Student: The target is a DUF1488 domain-containing protein from Burkholderiales, possibly just one domain of it, and the binder is a 94-residue minibinder.

Target: MEISFPNLVMPKVTAMGTISFQTLVDGEYIWCEISCEALRDHFGAHSMDGNDLLYSFHMSKEEILQTARNYLELNGGRPVLLMAVNFK

Starting binder: GEEEEDEDNRPYDYIVLVPADDDEEDDDDELRPFVVWAERKGGRISVTAREADGGDPDAKARSAFDVDDDDYEERAERFLSAIRKAIEQLLALQ

Folding the sequences together gives this model.
Amino acid sequence: MEISFPNLVMPKVTAMGTISFQTLVDGEYIWCEISCEALRDHFGAHSMDGNDLLYSFHMSKEEILQTARNYLELNGGRPVLLMAVNFK
Amino acid sequence: GEEEEDEDNRPYDYIVLVPADDDEEDDDDELRPFVVWAERKGGRISVTAREADGGDPDAKARSAFDVDDDDYEERAERFLSAIRKAIEQLLALQ
């Protein structure tokens, strides 16, 4: 399974307080998300403000993407929502 | 210009992987996948969860909340709480 995270489409804060980021799995584009709870609990976000969430996402991008990669491999490449329980 | 999202056709199924709540110090790579689906109906959002590879096809949990204002922060917190509550209800059944 080949997994990558392209930089061509910027991550977005969704209306539900997650950050969606583009993922490429075996040539197919999907979207994964990370919760605001995870960003605040584990990655230094200080508020629910979208800019603060995006900043914390970018500062910890390598760890977040590594976790997403691991879970995509475990679940067969289906889109994941990362929550606080997934870090630690 | 106008930006319209394709909200009616957007797949909204996410896999949330939840660690097993057992004594897991030896082998705690065991994760339980849950499919989480959200549906919006006016000012109400309903979150449905089921275990992705569980045995009972009727084992679903649902949590819903009303969103009456434009408070993005409150909406985000309630959405995540609804996901957590739905998954916790399923964990209590098993």
């Amino acid at each position: 399974m080949e997994i990558s995270f392209p930089n061509l489409v910027m991550p977005k804060v969704t209306a539900m307080g997650t950050i969606s980021f583009q993922t490429l799995v075996d040539g197919e584009y999907i979207w994964c998300e990370i919760s605001c709870e995870a960003l605040r609990d584990h990655f230094g976000a200080h508020s629910m403000d979208g800019n603060d969430l995006l900043y914390s996402f970018h500062m910890s991008k390598e760890e977040i993407l590594q976790t997403a990669r691991n879970y995509l491999e475990l679940n067969g490449g289906r889109p994941v929502l990362l929550m606080a329980v997934n870090f630690k | 210009g106008e930006e319209e999202e394709d909200e009616d056709n957007r797949p909204y199924d996410y896999i949330v992987l939840v660690p097993a709540d057992d004594d897991e110090e030896d082998d705690d790579d065991e994760l339980r996948p849950f499919v989480v689906w959200a549906e919006r109906k006016g000012g109400r959002i309903s979150v449905t969860a089921r275990e992705a590879d569980g045995g009972d096809p009727d084992a679903k949990a649902r949590s819903a909340f009303d969103v009456d204002d434009d408070d993005y922060e409150e909406r985000a917190e309630r959405f995540l709480s609804a996901i957590r509550k739905a998954i916790e209800q399923l964990l209590a059944l098993q």

What is the site like?

Tutor: The binder's first strand pairs with the backbone of target Pro79 and Leu81, while its helix lies against target Met16, Glu37 and Met48. All structures and outcomes here come from computation, not measurement.

Student: What do V18M and F79Y do?

Tutor: Together they are predicted to stabilize the complex, and this variant becomes the current lead. Binder Val18 has no steady contact, whereas the longer Met18 reaches target Val85. On the helix, Tyr79 keeps phenylalanine's contact with target Met16. Added nonpolar packing may help, but neither mutation is isolated.

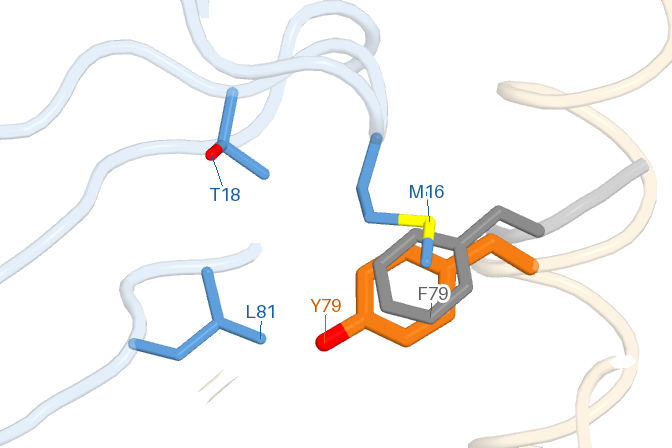
F79Y is shown near target Met16, Thr18 and Leu81, with the old side chain gray, the new one orange and target residues blue. Here and below, any dashes link polar atoms that lie close in one sampled model; the text goes by what most predictions agree on, which may be fewer bonds.

Student: And V16L with L17A?

Tutor: Predicted binding is far weaker, with no reliable pose. In the current lead's first strand, Val16 rests on target Leu81 and Met83, and Leu17 lies against target Tyr71 while its backbone hydrogen-bonds to target Asn86. Alanine probably loses that packing, and the larger Leu16 may crowd its neighbors.

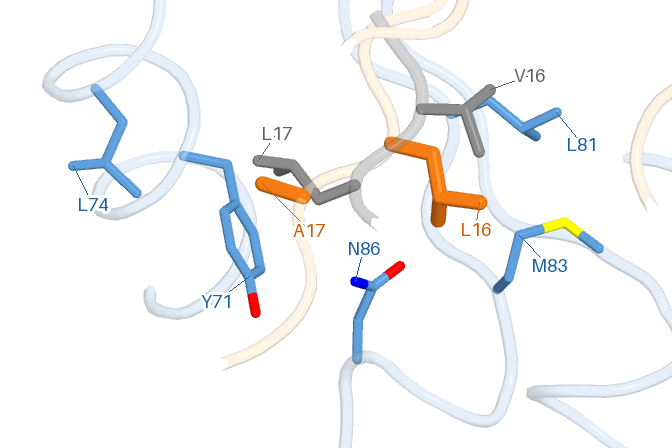
L17A and V16L are shown near target Tyr71, Leu81, Met83 and Asn86.

Student: How about A38E and Y72L?

Tutor: The pair is computed to be favorable and joins the current lead. Binder position 38 has no steady contact either way. On the helix, Leu72 still meets target Gly17 and Met48, but gives up tyrosine's hydrogen bonds to the backbone of target Thr14 and Gly17 and its contact with target Ala15. The contacts alone don't explain the gain.

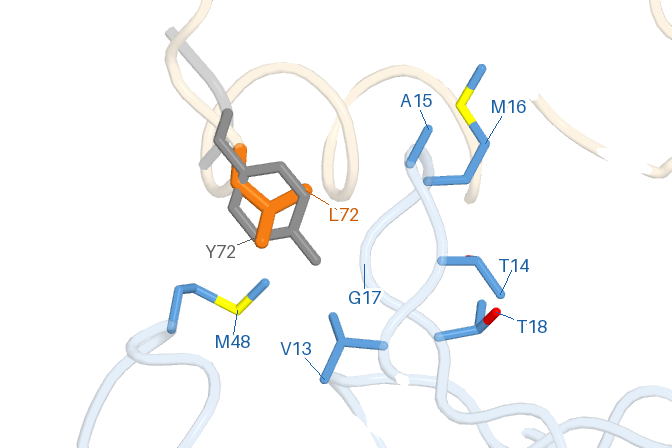
Y72L is shown near target Thr14, Ala15, Gly17 and Met48.

Student: What happens with Y14F and L17V?

Tutor: They are predicted to destabilize the complex greatly, leaving its arrangement uncertain. Phenylalanine lacks the hydroxyl that binder Tyr14 offers target Glu33, and valine has less reach toward target Tyr71. Either could matter.

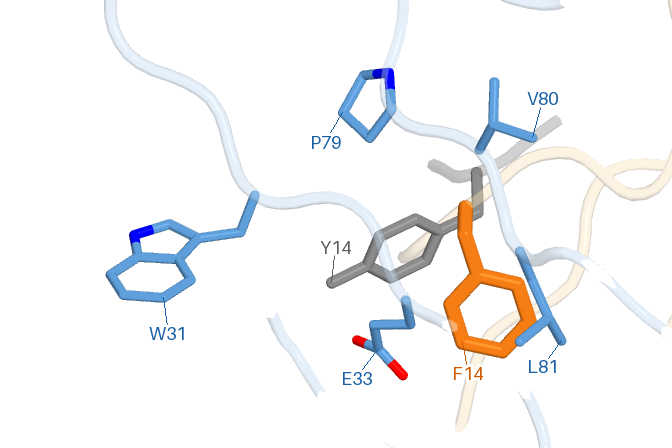
Y14F is shown near target Glu33, Pro79 and Leu81.

Student: And L17V with G1S?

Tutor: Again predicted binding is far weaker, and no dependable pose emerges. Binder Gly1 has no steady target contact, so suspicion falls on replacing Leu17, which sits against target Tyr71.

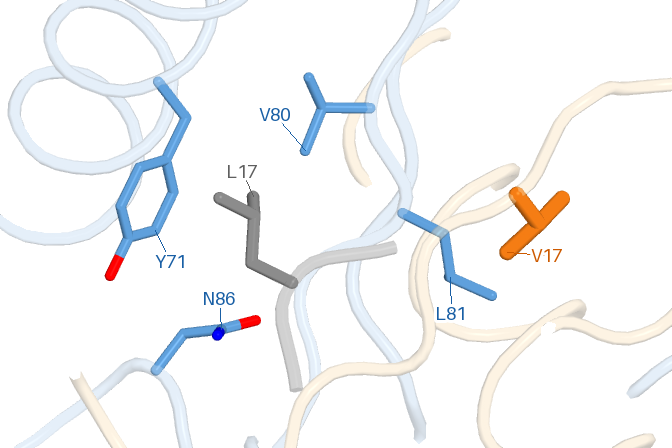
L17V is overlaid on the earlier pose near target Tyr71 and Asn86.

Student: What about D13R and L72Y?

Tutor: This variant is predicted to impair binding. Binder loop position 13 only grazes target Pro79 with either residue. The restored Tyr72 touches target Gly17 and Met48, as leucine does, without regaining its hydrogen bonds. That fits a preference for leucine, though Arg13 could contribute.

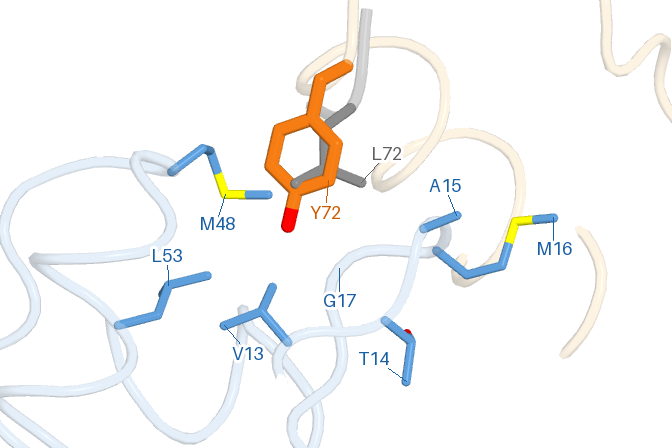
L72Y is shown near target Gly17 and Met48.

Student: Y14F with Y79Q?

Tutor: The combination is computed to be highly unfavorable, with no convincing pose. Besides removing the hydroxyl that bonds to target Glu33, it replaces the binder ring lying on target Met16 and Leu81. Polar glutamine probably suits that greasy patch poorly.

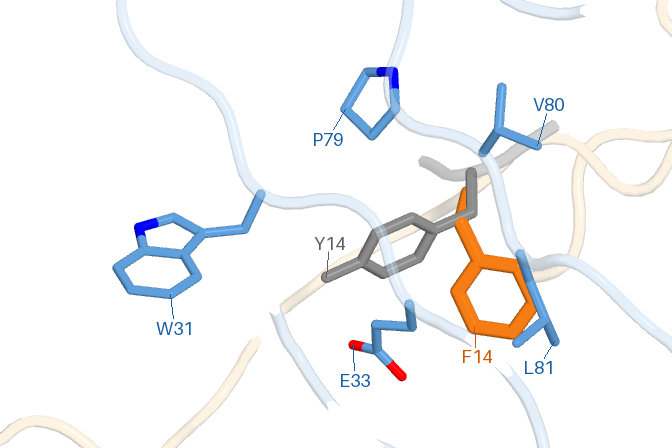
Y14F is shown near target Trp31, Glu33 and Pro79.

Student: What do D13M and A52K do?

Tutor: They are predicted to impair binding severely, and the pose becomes unreliable. Binder Asp13 and Ala52, both in loops, merely brush target Pro79 and Arg78, respectively. Lysine might repel that arginine, but such light contacts leave the cause unclear.

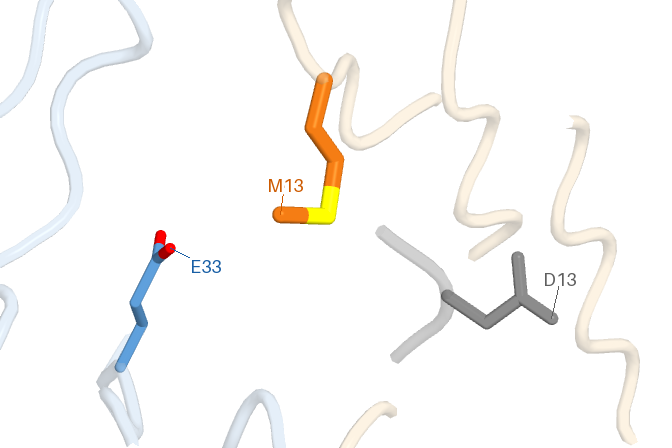
D13M is overlaid on the earlier pose near target Glu33.

Student: And R10Y with D27L?

Tutor: Predicted binding is much weaker, with no settled placement. Binder Arg10 forms a salt bridge with target Glu33, which neutral tyrosine cannot replace. Binder Asp27 has no steady contact, so the lost charge pair is the likelier cause.

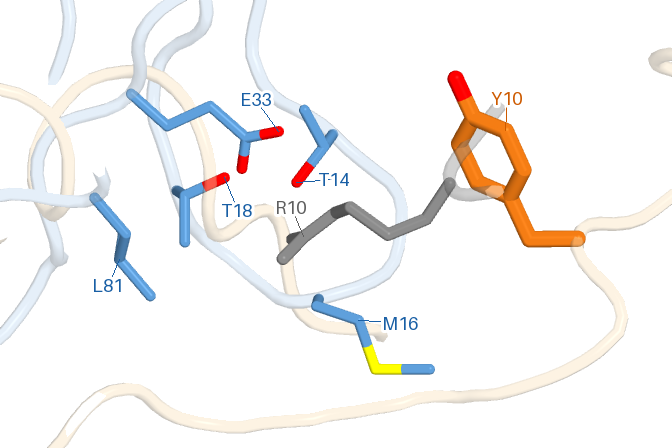
R10Y is overlaid on the earlier pose near target Glu33.

Student: How do L17I and E88A fare?

Tutor: They are predicted to destabilize the complex sharply, giving no trustworthy pose. Binder Glu88, on the helix, has no steady contact. Isoleucine matches leucine's size but branches nearer the backbone, which suggests that shape matters against target Tyr71.

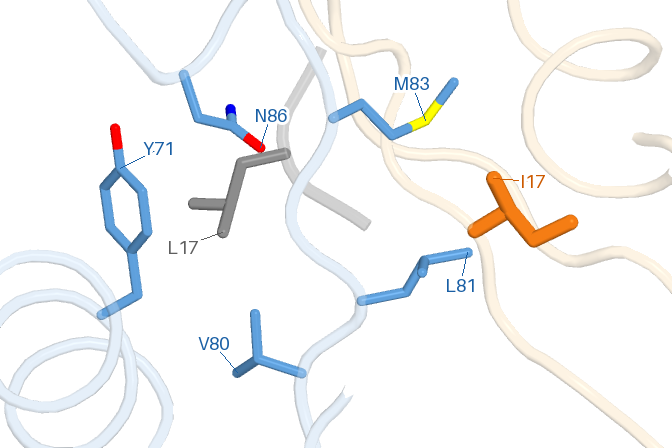
L17I is overlaid on the earlier pose near target Tyr71 and Asn86.

Student: What about D8F and Y14W?

Tutor: Predicted binding is essentially unchanged, so the current lead stays. Binder Phe8 reaches target Ala15, where aspartate has no steady contact. Trp14 loses the hydrogen bond to target Glu33 but adds packing on target Cys32 and Leu81, while binder Arg75 stops resting on target Met16. Gains and losses may cancel.

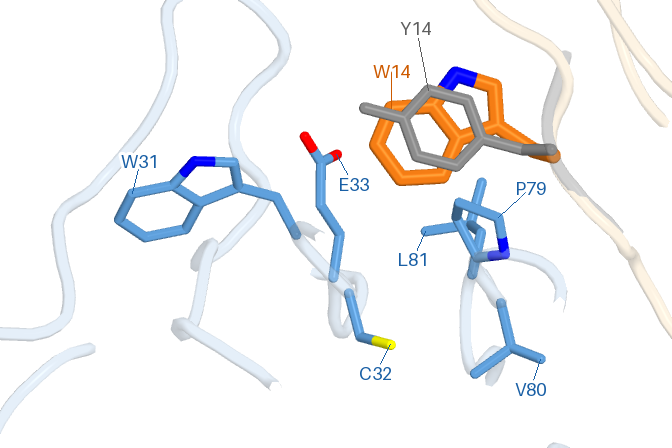
Y14W is shown near target Cys32, Glu33, Pro79 and Leu81.

Student: And Y79W with I83F?

Tutor: This pair is computed to be strongly unfavorable, despite added contacts. Binder Trp79 keeps target Met16 and Leu81 and also reaches target Met83. Binder Phe83 presses on that same methionine, which isoleucine only skims. Elsewhere, binder Ile15 loses target Val80. Two larger rings may overfill the space beneath the helix.

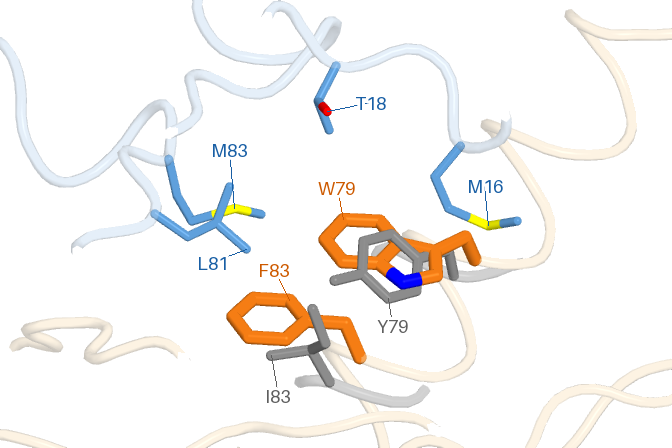
Y79W and I83F are shown near target Met16, Leu81 and Met83.

Student: I45L and R50F?

Tutor: Predicted binding is far weaker, with the pose in doubt. In the binder's third strand, Ile45 touches target Met16, and Arg50 sits near the like-charged target Arg78. Removing that repulsion should help, so altered packing or a disturbed binder fold may be responsible.

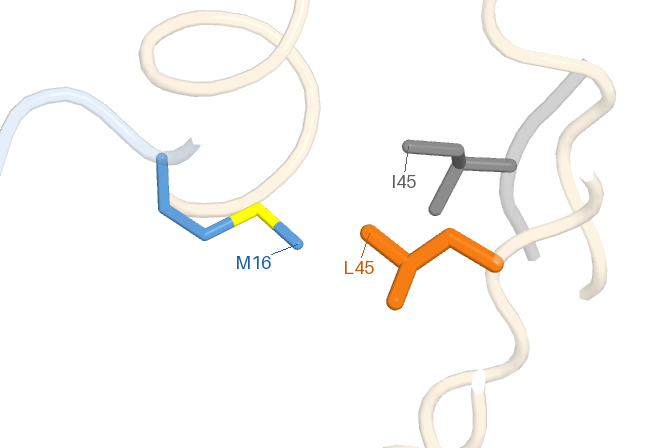
I45L is shown near target Met16.

Student: What happens with L17D and L72Y?

Tutor: They are predicted to impair binding greatly, and no credible pose remains. Aspartate puts a charge where binder Leu17 meets the ring of target Tyr71, probably a costly exchange. Tyr72 also replaces the leucine beside target Gly17 and Met48, and may add to the loss.

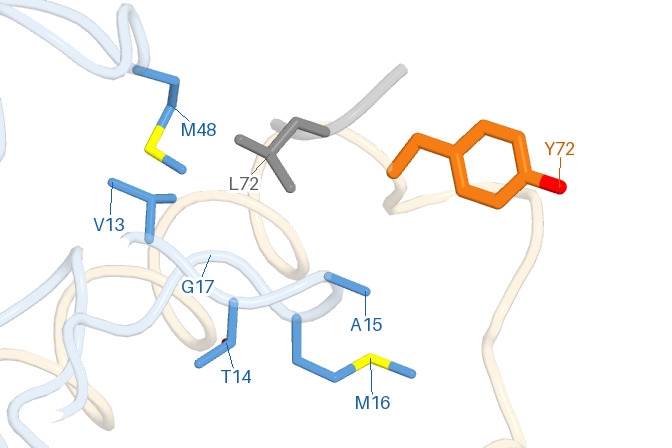
L72Y is overlaid on the earlier pose near target Gly17 and Met48.

Student: And E2P with Y14F?

Tutor: This variant is predicted to improve binding and becomes the current lead. Binder Pro2 settles against target Trp31, where glutamate has no steady contact. Phe14 gives up the hydrogen bond but still touches target Glu33 and Pro79, and adds target Val80 and Leu81. The hydroxyl thus looks dispensable here, and the earlier losses with Y14F may owe more to L17V and Y79Q.

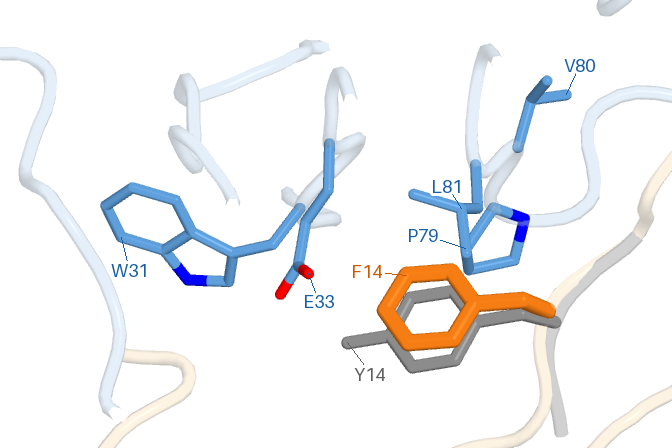
Y14F is shown near target Glu33, Pro79, Val80 and Leu81.

Student: What about G55A and S63A?

Tutor: They are computed to be unfavorable. Neither binder position, one in a loop and one in a strand, has a steady target contact before or after. Binder Pro2 loses target Trp31 while binder Leu31 gains target Tyr71, so the effect seems indirect.

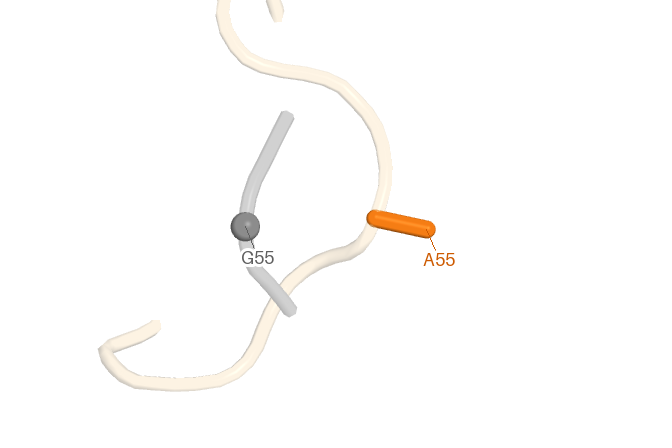
G55A is shown with the old binder overlaid on the new pose and no target residue close enough to draw.

Student: And E3Q with R40K?

Tutor: The pair is computed to be roughly neutral and is not kept. Binder Gln3 loses glutamate's glancing contact with target Lys12, and binder position 40 has no steady contact with either side chain.

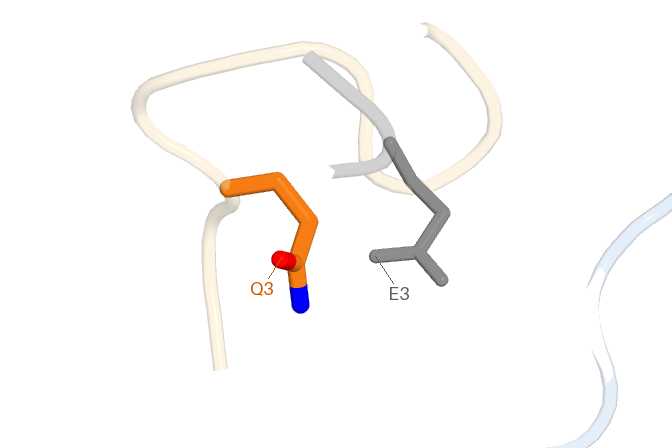
E3Q is shown with the old binder overlaid on the new pose and no target residue close enough to draw.

Student: Which design is best overall?

Tutor: The one carrying E2P, Y14F, V18M, A38E, Y72L and F79Y. Its predicted binding is far stronger than the starting design's, with a confidently modelled interface.

Final binder: GPEEEDEDNRPYDFIVLMPADDDEEDDDDELRPFVVWEERKGGRISVTAREADGGDPDAKARSAFDVDDDDLEERAERYLSAIRKAIEQLLALQ

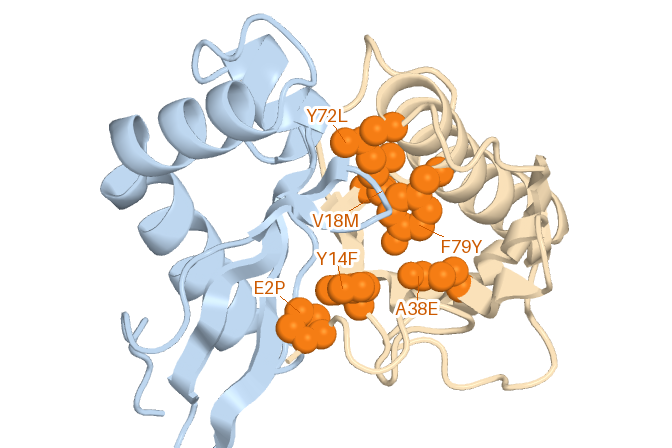
The final complex is shown with the target pale blue, the binder pale orange and side chains that differ from the start as orange spheres.

Student: What does this target want from a binder?

Tutor: The predictions favor a nonpolar strand, with binder Ile15 pairing its backbone with target Pro79 and Leu81. Around it they favor an aromatic ring at 14, valine at 16 against target Leu81, methionine at 18 against target Met83, and especially leucine at 17 against target Tyr71. On the binder's helix, they favor leucine at 72 by target Met48 and tyrosine at 79 on target Met16, which binder Ile45 also touches. Binder Pro2 covers target Trp31, and binder Arg10, Glu73 and Arg84 form salt bridges with target Glu33, Arg40 and Glu37, respectively.

They disfavor smaller, beta-branched or charged replacements for binder Leu17, losing the charge at 10, glutamine at 79, and enlarging 79 and 83 together. Since all mutations come in pairs, each single-position preference remains an inference.